User: The target is a four-helix bundle protein from Bacteroidota, possibly one domain of a larger chain.

Target sequence: MHNYQELKIWQEGRKLVKEIYLISAGFPKEEMYGLTSQIRRAAVSVPSNIAEETGRASDVEFQRFLDFALGSLFELETQTILANDLEYLKTEDFERVSLMIKSLIKMIVKFKSIL

Starting antibody Fv: VH: EVQLVQSGAEVKKPGASVKVSCKASGYTFAYHIIYWVRQAPGQGLEWIGEILPVNDNTNFNEKFKSRATLTVDTSTSTAYLELSSLRSEDTAVYYCARQATFDYWGQGTLVTVSS VL: DIQMTQSPSSLSASVGDRVTITCKASQNVQYGLAWFQQKPGKAPKGLIYSATRLYSGVPSRFSGSGSGTDFTLTISSLQPEDFATYYCQQALSDPITFGQGTKVEIK

A model of the two together, with the target as the first chain:
Amino acid sequence: MHNYQELKIWQEGRKLVKEIYLISAGFPKEEMYGLTSQIRRAAVSVPSNIAEETGRASDVEFQRFLDFALGSLFELETQTILANDLEYLKTEDFERVSLMIKSLIKMIVKFKSIL
Amino acid sequence: EVQLVQSGAEVKKPGASVKVSCKASGYTFAYHIIYWVRQAPGQGLEWIGEILPVNDNTNFNEKFKSRATLTVDTSTSTAYLELSSLRSEDTAVYYCARQATFDYWGQGTLVTVSS
Amino acid sequence: DIQMTQSPSSLSASVGDRVTITCKASQNVQYGLAWFQQKPGKAPKGLIYSATRLYSGVPSRFSGSGSGTDFTLTISSLQPEDFATYYCQQALSDPITFGQGTKVEIK
Repeated sequence: MHNYQELKIWQEGRKLVKEIYLISAGFPKEEMYGLTSQIRRAAVSVPSNIAEETGRASDVEFQRFLDFALGSLFELETQTILANDLEYLKTEDFERVSLMIKSLIKMIVKFKSIL
Repeated sequence: EVQLVQSGAEVKKPGASVKVSCKASGYTFAYHIIYWVRQAPGQGLEWIGEILPVNDNTNFNEKFKSRATLTVDTSTSTAYLELSSLRSEDTAVYYCARQATFDYWGQGTLVTVSS
Repeated sequence: DIQMTQSPSSLSASVGDRVTITCKASQNVQYGLAWFQQKPGKAPKGLIYSATRLYSGVPSRFSGSGSGTDFTLTISSLQPEDFATYYCQQALSDPITFGQGTKVEIK
């Protein structure tokens, strides 16, 4: 089994989690158990599902966890758009995080196709 | 059945631009990366770039990054390659293909660049 | 960039021969290697993906083996329609790169 920490999709997922925590730190306190909690949970799920590679018995099982990671990325993208609609994000932060999410979605789709 | 149908041959002068289309059918266009490669006469295959239709995310071979533009129109299931500042060495057959495995290929579009 | 080097550049063979083509990657590409067949004037056609898996409709005389950096395409009994140029390809790392090709000619 390969060390999942060497996978670029995992490394980029890790960077995305850090960015989400930084930008959501500025959300209103009222969102602590609302959007802030939800967006952070979705972000953490991305590298967590990719890391399941070390425990998998087959490529079929790994592809299923990559599908979970993709689902988490679409959820995260939606939550980022909602945060922007509510004016919780600076324009530059929204644009940067949106690009990170879109790029990681493509990277995972590409990685899945070659397994 | 999956098909990728490309636009017809083009003759261009140096310095011009060309736009090649690739119309996809028989599958869900949005979630399969479209790849562009080219083959100069008597030469091997060279990757130009890729685009994920659902979110327009792209990546390019550095050689082409300053001159190539990839777009999609999801309403018509069509991908486009535009290559600007053409030179004679850009004379090639241009192919679109689906997914990193290149499981389906367009028929090719000959682009001839001559004075 | 990951360079893909094929051997041999060309070969001559007779119908019925066993043909072996190798592809060496300059870096580990795991199982992310494909093989393509191209006849003159035609688009390439997929033979093998993920190093060992046949595309749908590809005859069982084609097989792929290897992982990491060293890969082999084997044609167990060459048929008249198999005279073509063969390319290996890696798509694990950008830029996607192809081998230079191996031309299989009739003896």

Where is the site?

Expert: It lies mostly along the target's last helix, where Lys102, Lys106 and Lys110 sit among hydrophobic residues. Heavy-chain Glu50 forms salt bridges with the latter two. All structures and binding effects here are computed predictions, not laboratory measurements. Numbering is sequential along each chain.

User: The first step puts leucine in place of heavy-chain Gln99, which grazes target Ser113, and arginine in place of light-chain Asp94, which pairs with target Lys110. What happens?

Expert: The pair is computed to be strongly unfavorable, with no reliable pose. Arginine probably turns attraction to Lys110 into repulsion, though the leucine may contribute. The start remains the running best.

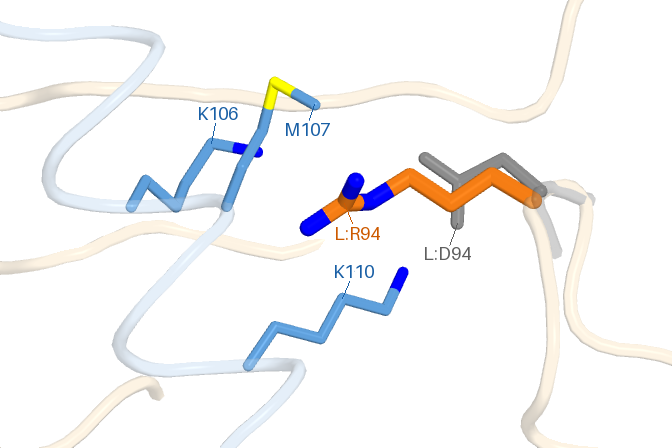
Arginine in place of light-chain Asp94, overlaid on the earlier pose near target Lys106, Met107 and Lys110, with the old side chain gray, the new orange and target residues blue. The close-ups each come from a single predicted structure, whose polar contacts are dashed; the discussion ignores those that don't recur across predictions.

User: What about methionine in place of heavy-chain Thr58 and valine in place of heavy-chain Thr101? The threonines brush target Lys106 and Ser113, respectively.

Expert: This step is computed to be unfavorable. Met58 stays marginal, Val101 packs against target Ile114, and heavy-chain Tyr31 gains target Phe74. These added contacts do not explain the decline.

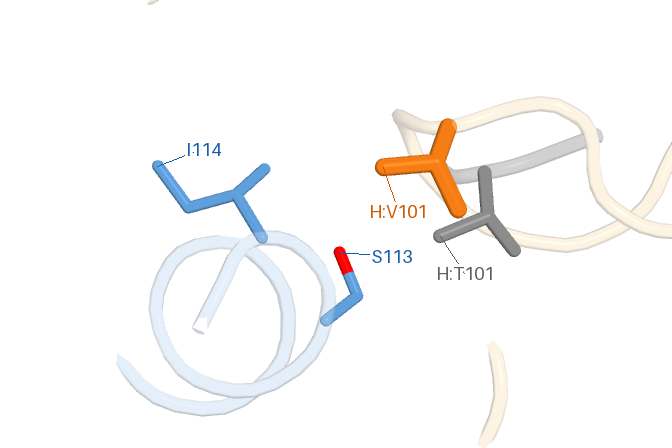
Valine in place of heavy-chain Thr101, with target Ser113 and Ile114.

User: Next is tyrosine in place of heavy-chain Leu52, which rests against target Lys106, with glutamine in place of heavy-chain Thr58, which skims that lysine.

Expert: Together they are computed to be strongly unfavorable, and no dependable pose emerges. The larger ring may crowd the helix, but neither replacement is isolated.

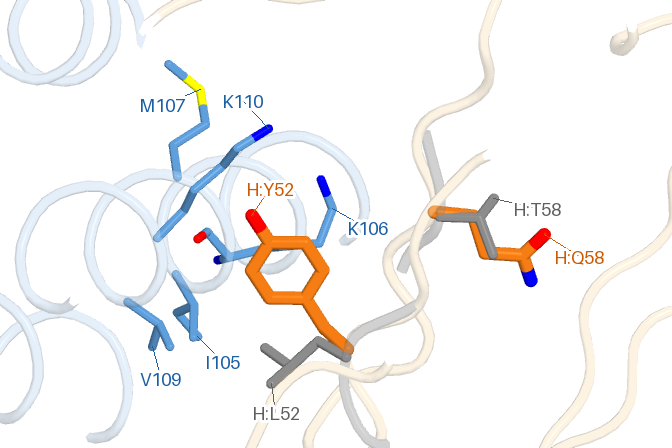
Tyrosine and glutamine in place of heavy-chain Leu52 and Thr58, overlaid on the earlier pose near target Ile105, Lys106 and Val109.

User: And leucine in place of light-chain Gln30, plus phenylalanine in place of light-chain Tyr31? The old residues graze target His2 and Ile114, respectively.

Expert: That combination is computed to be favorable and becomes the running best. Leu30 brushes target Leu7, while Phe31 has no lasting contact. Less polar side chains may suit this edge, though such sparse contacts explain little.

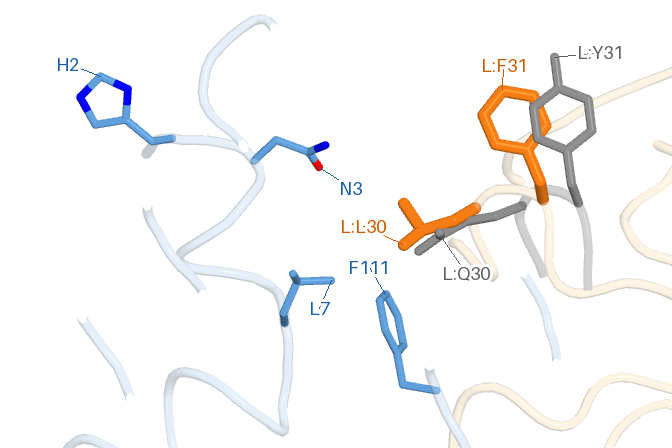
Leucine and phenylalanine in place of light-chain Gln30 and Tyr31, with target His2, Leu7 and Phe111.

User: Now tryptophan goes in place of heavy-chain Thr58, at the fringe of target Lys106, and isoleucine in place of light-chain Arg53, which pairs with target Asp59.

Expert: The effect is computed to be unfavorable. Trp58 adds no real packing, and Ile53 loses touch with the target. The missing salt bridge is a plausible cause, though tryptophan could share responsibility.

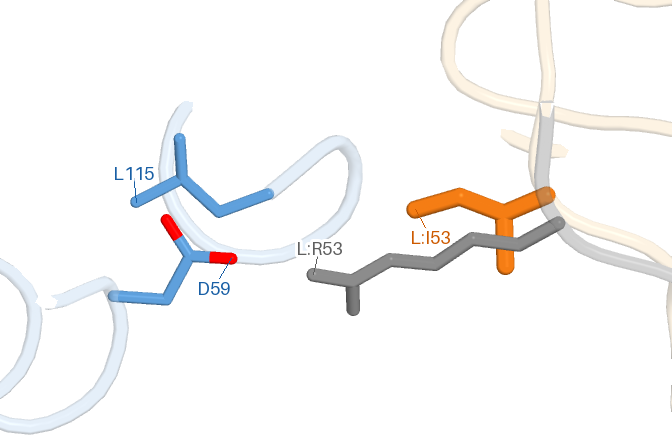
Isoleucine in place of light-chain Arg53, with target Asp59 and Leu115.

User: The next step puts valine in place of heavy-chain Glu50, tyrosines in place of heavy-chain Leu52 and Gln99, and methionine in place of light-chain Ser50. In that order, the originals bridge target Lys106 and Lys110, pack against Lys106, pack against Ser113, and hydrogen-bond to Ile114's backbone.

Expert: The set is computed to be strongly unfavorable, leaving no trustworthy pose. Valine cannot balance two lysines, methionine lacks serine's hydroxyl, and the tyrosines add bulk. Any of these could be responsible.

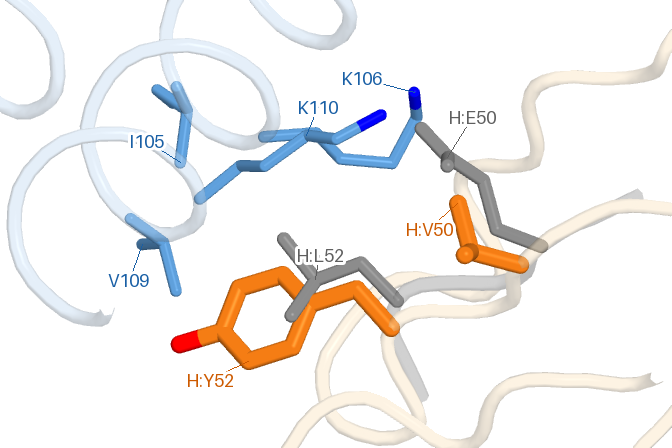
Valine and tyrosine in place of heavy-chain Glu50 and Leu52, overlaid on the earlier pose near target Lys106 and Lys110.

User: How about glutamine in place of heavy-chain Tyr35, which lies against target Lys110, and tyrosine in place of light-chain Leu92, which packs against target Phe111 and Ile114?

Expert: These are computed to be unfavorable. Gln35 makes no stable contact, while Tyr92 hydrogen-bonds to target Glu6's backbone and leans on Lys8. Giving up leucine's hydrophobic packing may cost more than those contacts return, though both positions change together.

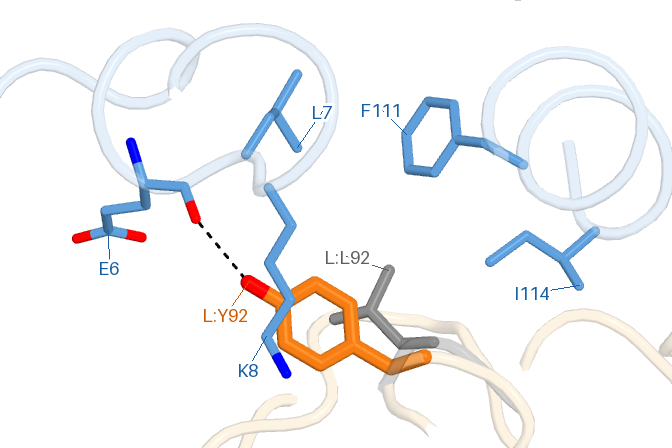
Tyrosine in place of light-chain Leu92, with target Glu6, Lys8, Phe111 and Ile114.

User: What does leucine in place of heavy-chain Val54 do? The valine has no consistent target contact.

Expert: Computed to be favorable, it gives a new running best. Leu54 packs against target Phe74, so one extra carbon apparently lets it reach a hydrophobic surface that valine misses.

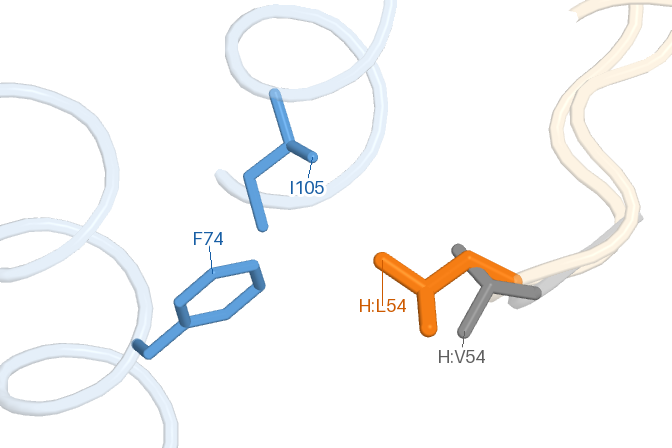
Leucine in place of heavy-chain Val54, with target Phe74 and Ile105.

User: Next come leucine, valine and serine in place of heavy-chain Ile33, Asn57 and Thr58, with arginine in place of light-chain Leu30. On the target, Ile33 contacts Lys106, Val109 and Lys110; Asn57 contacts Lys102, Ser103 and Lys106; Thr58 grazes Lys106; and Leu30 now packs against His2.

Expert: The group is computed to be unfavorable. Leu33 and Ser58 keep the same contacts, Val57 loses Ser103, and Arg30 only skims target His2, Leu7 and Glu53. Poorer fit at 57 or 30 seems likeliest.

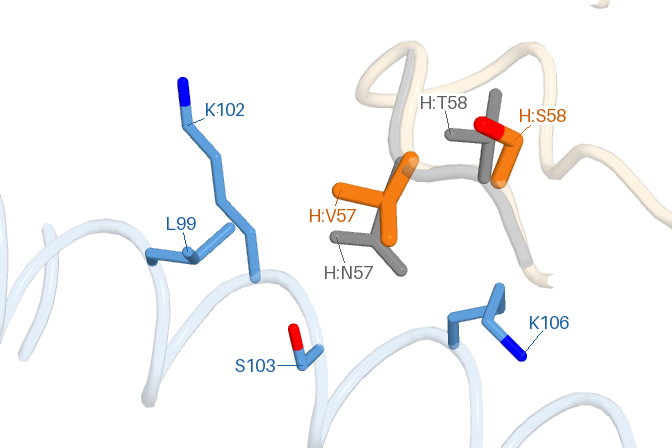
Valine and serine in place of heavy-chain Asn57 and Thr58, with target Lys102, Ser103 and Lys106.

User: And threonine alone in place of heavy-chain Asn57, which meets target Lys102, Ser103 and Lys106?

Expert: It is computed to be unfavorable. Thr57 keeps both lysines but loses Ser103, and heavy-chain Glu50 stops packing against Lys106. Like valine, threonine branches close to the backbone, which may fit poorly here.

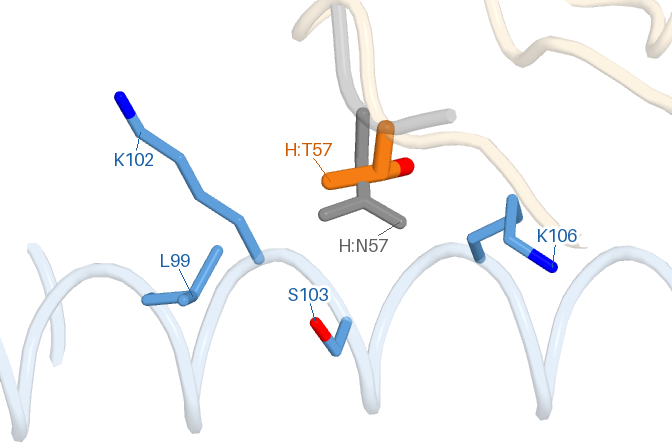
Threonine in place of heavy-chain Asn57, with target Lys102, Ser103 and Lys106.

User: What about isoleucine in place of light-chain Leu30, which rests on target His2?

Expert: The replacement is computed to be about neutral, so Leu30 stays. Ile30 has no persistent contact, suggesting that this touch on His2 matters little.

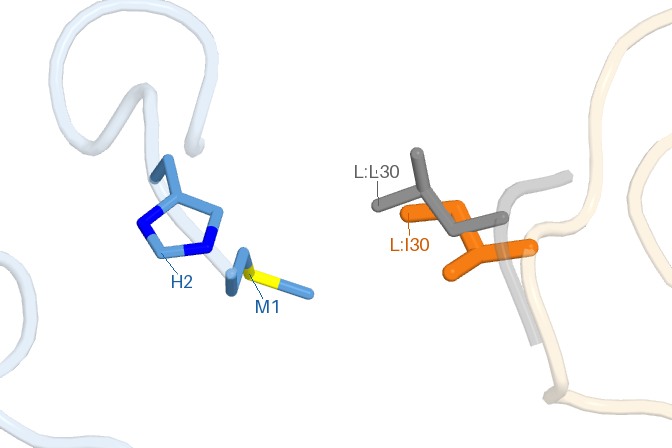
Isoleucine in place of light-chain Leu30, with target Met1 and His2.

User: And leucine alone in place of heavy-chain Ile33, which contacts target Lys106, Val109 and Lys110?

Expert: That is computed to be essentially neutral, and Ile33 is retained. Leucine meets the same three residues, so either isomer seems to fit. It probably did not cause the earlier group's decline.

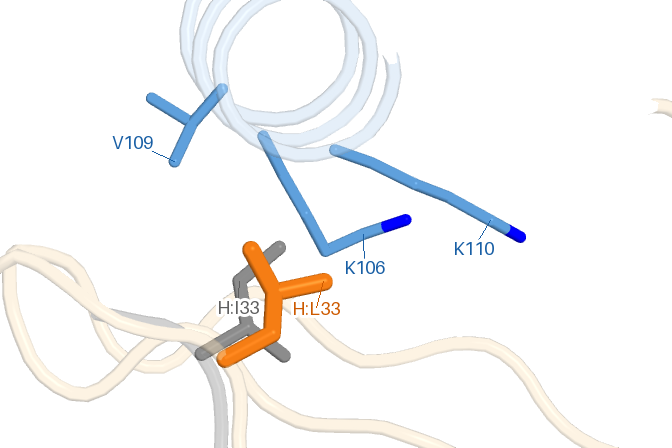
Leucine in place of heavy-chain Ile33, with target Lys106, Val109 and Lys110.

User: Now asparagines go in place of heavy-chain Tyr35, Gln99 and Thr101, and lysine in place of light-chain Arg53. On the target, Tyr35 packs against Lys110, Gln99 grazes Ser113, Thr101 grazes Ser113 and Ile114, and Arg53 pairs with Asp59.

Expert: The four together are computed to be favorable and become the running best. Asn99 and Asn101 pack against Ser113, with Asn101 hydrogen-bonding to its backbone. Lys53 preserves the salt bridge, while Asn35 loses contact.

Elsewhere, heavy-chain Leu52 gains target Ile105, heavy-chain Asn57 and the Thr58 backbone hydrogen-bond to Lys106, and heavy-chain Ile33 loses Val109. Smaller side chains may let the antibody settle into better hydrogen bonding, but no single replacement can be credited.

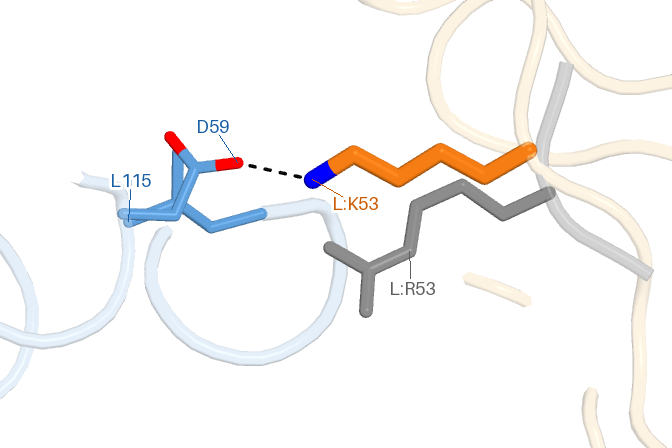
Lysine in place of light-chain Arg53, with target Asp59 and Leu115.

User: What follows from tyrosine in place of heavy-chain Ile33, now packed against target Lys106 and Lys110?

Expert: This one replacement is computed to be strongly unfavorable, with no credible pose. Since leucine is tolerated, the space probably holds a medium aliphatic side chain but not a large ring.

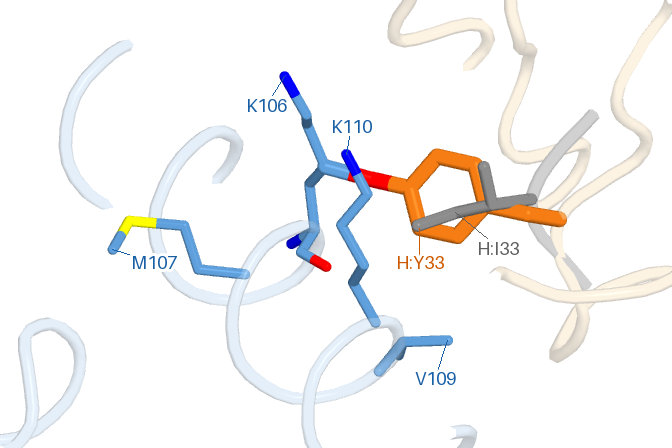
Tyrosine in place of heavy-chain Ile33, overlaid on the earlier pose near target Lys106, Val109 and Lys110.

User: Consider asparagine and alanine in place of heavy-chain Tyr31 and Asn57, with glutamine and valine in place of light-chain Tyr55 and Ile96. Tyr31 brushes target Val109, and Ile96 brushes Lys110. Asn57 contacts Lys102, Ser103 and Lys106, hydrogen-bonding to the last; Tyr55 has no regular contact.

Expert: Overall the step is computed to be about neutral and is not kept. Asn31 still grazes Val109, Gln55 and Val96 make no firm contact, and Ala57 retains only packing against the two lysines. Heavy-chain Thr58 loses its hydrogen bond, and heavy-chain Asn101 its packing against Ser113. Those contacts may be dispensable, or the replacements may offset one another.

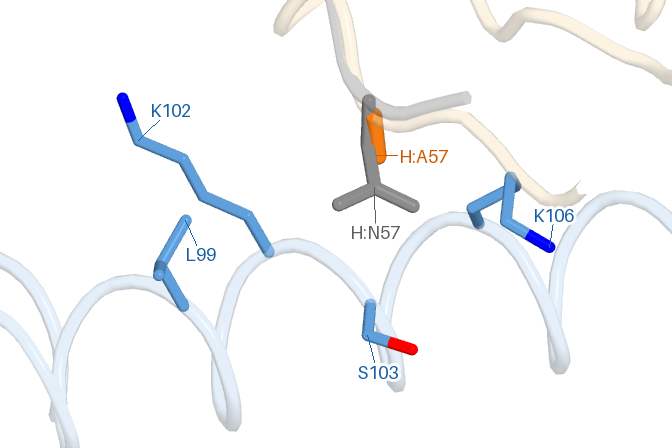
Alanine in place of heavy-chain Asn57, with target Lys102, Ser103 and Lys106.

User: Which design comes out best?

Expert: It carries heavy-chain Asn35, Leu54, Asn99 and Asn101, and light-chain Leu30, Phe31 and Lys53. Against the start it is computed to be strongly favorable, with a confidently predicted interface.

Final sequences: VH: EVQLVQSGAEVKKPGASVKVSCKASGYTFAYHIINWVRQAPGQGLEWIGEILPLNDNTNFNEKFKSRATLTVDTSTSTAYLELSSLRSEDTAVYYCARNANFDYWGQGTLVTVSS VL: DIQMTQSPSSLSASVGDRVTITCKASQNVLFGLAWFQQKPGKAPKGLIYSATKLYSGVPSRFSGSGSGTDFTLTISSLQPEDFATYYCQQALSDPITFGQGTKVEIK

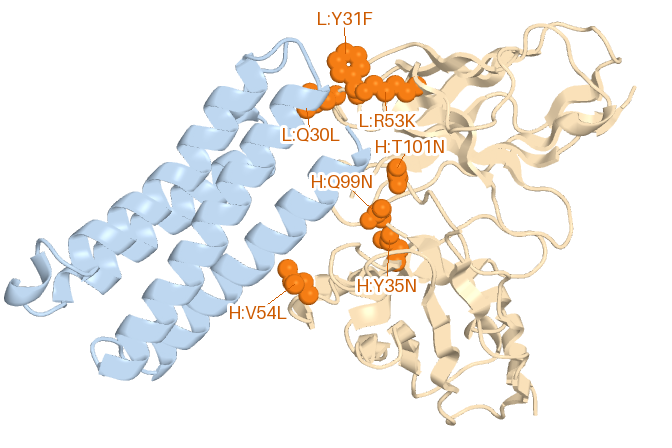
The whole final complex, with the target pale blue, the binder pale orange and side chains that differ from the start as orange spheres.

User: What does this target want from a binder?

Expert: The predictions favor complementary charges: heavy-chain Glu50 and light-chain Asp94 facing the target's Lys106 and Lys110, and a positive light-chain residue 53 facing Asp59. Every step removing one of these is computed to be unfavorable, though always alongside other replacements.

They also favor medium aliphatic side chains at heavy-chain 33 and 52, against the helix, and leucine at heavy-chain 54, reaching target Phe74. Small polar residues complete the interface: heavy-chain Asn55 and Asn57 around target Lys102 and Lys106, heavy-chain Asn99 and Asn101 at Ser113, and light-chain Ser50 at Ile114's backbone.

The clearest things to avoid are tyrosine at heavy-chain 33 and threonine at heavy-chain 57. Tyrosine at heavy-chain 52 or light-chain 92 is also suspect, though neither is tested alone.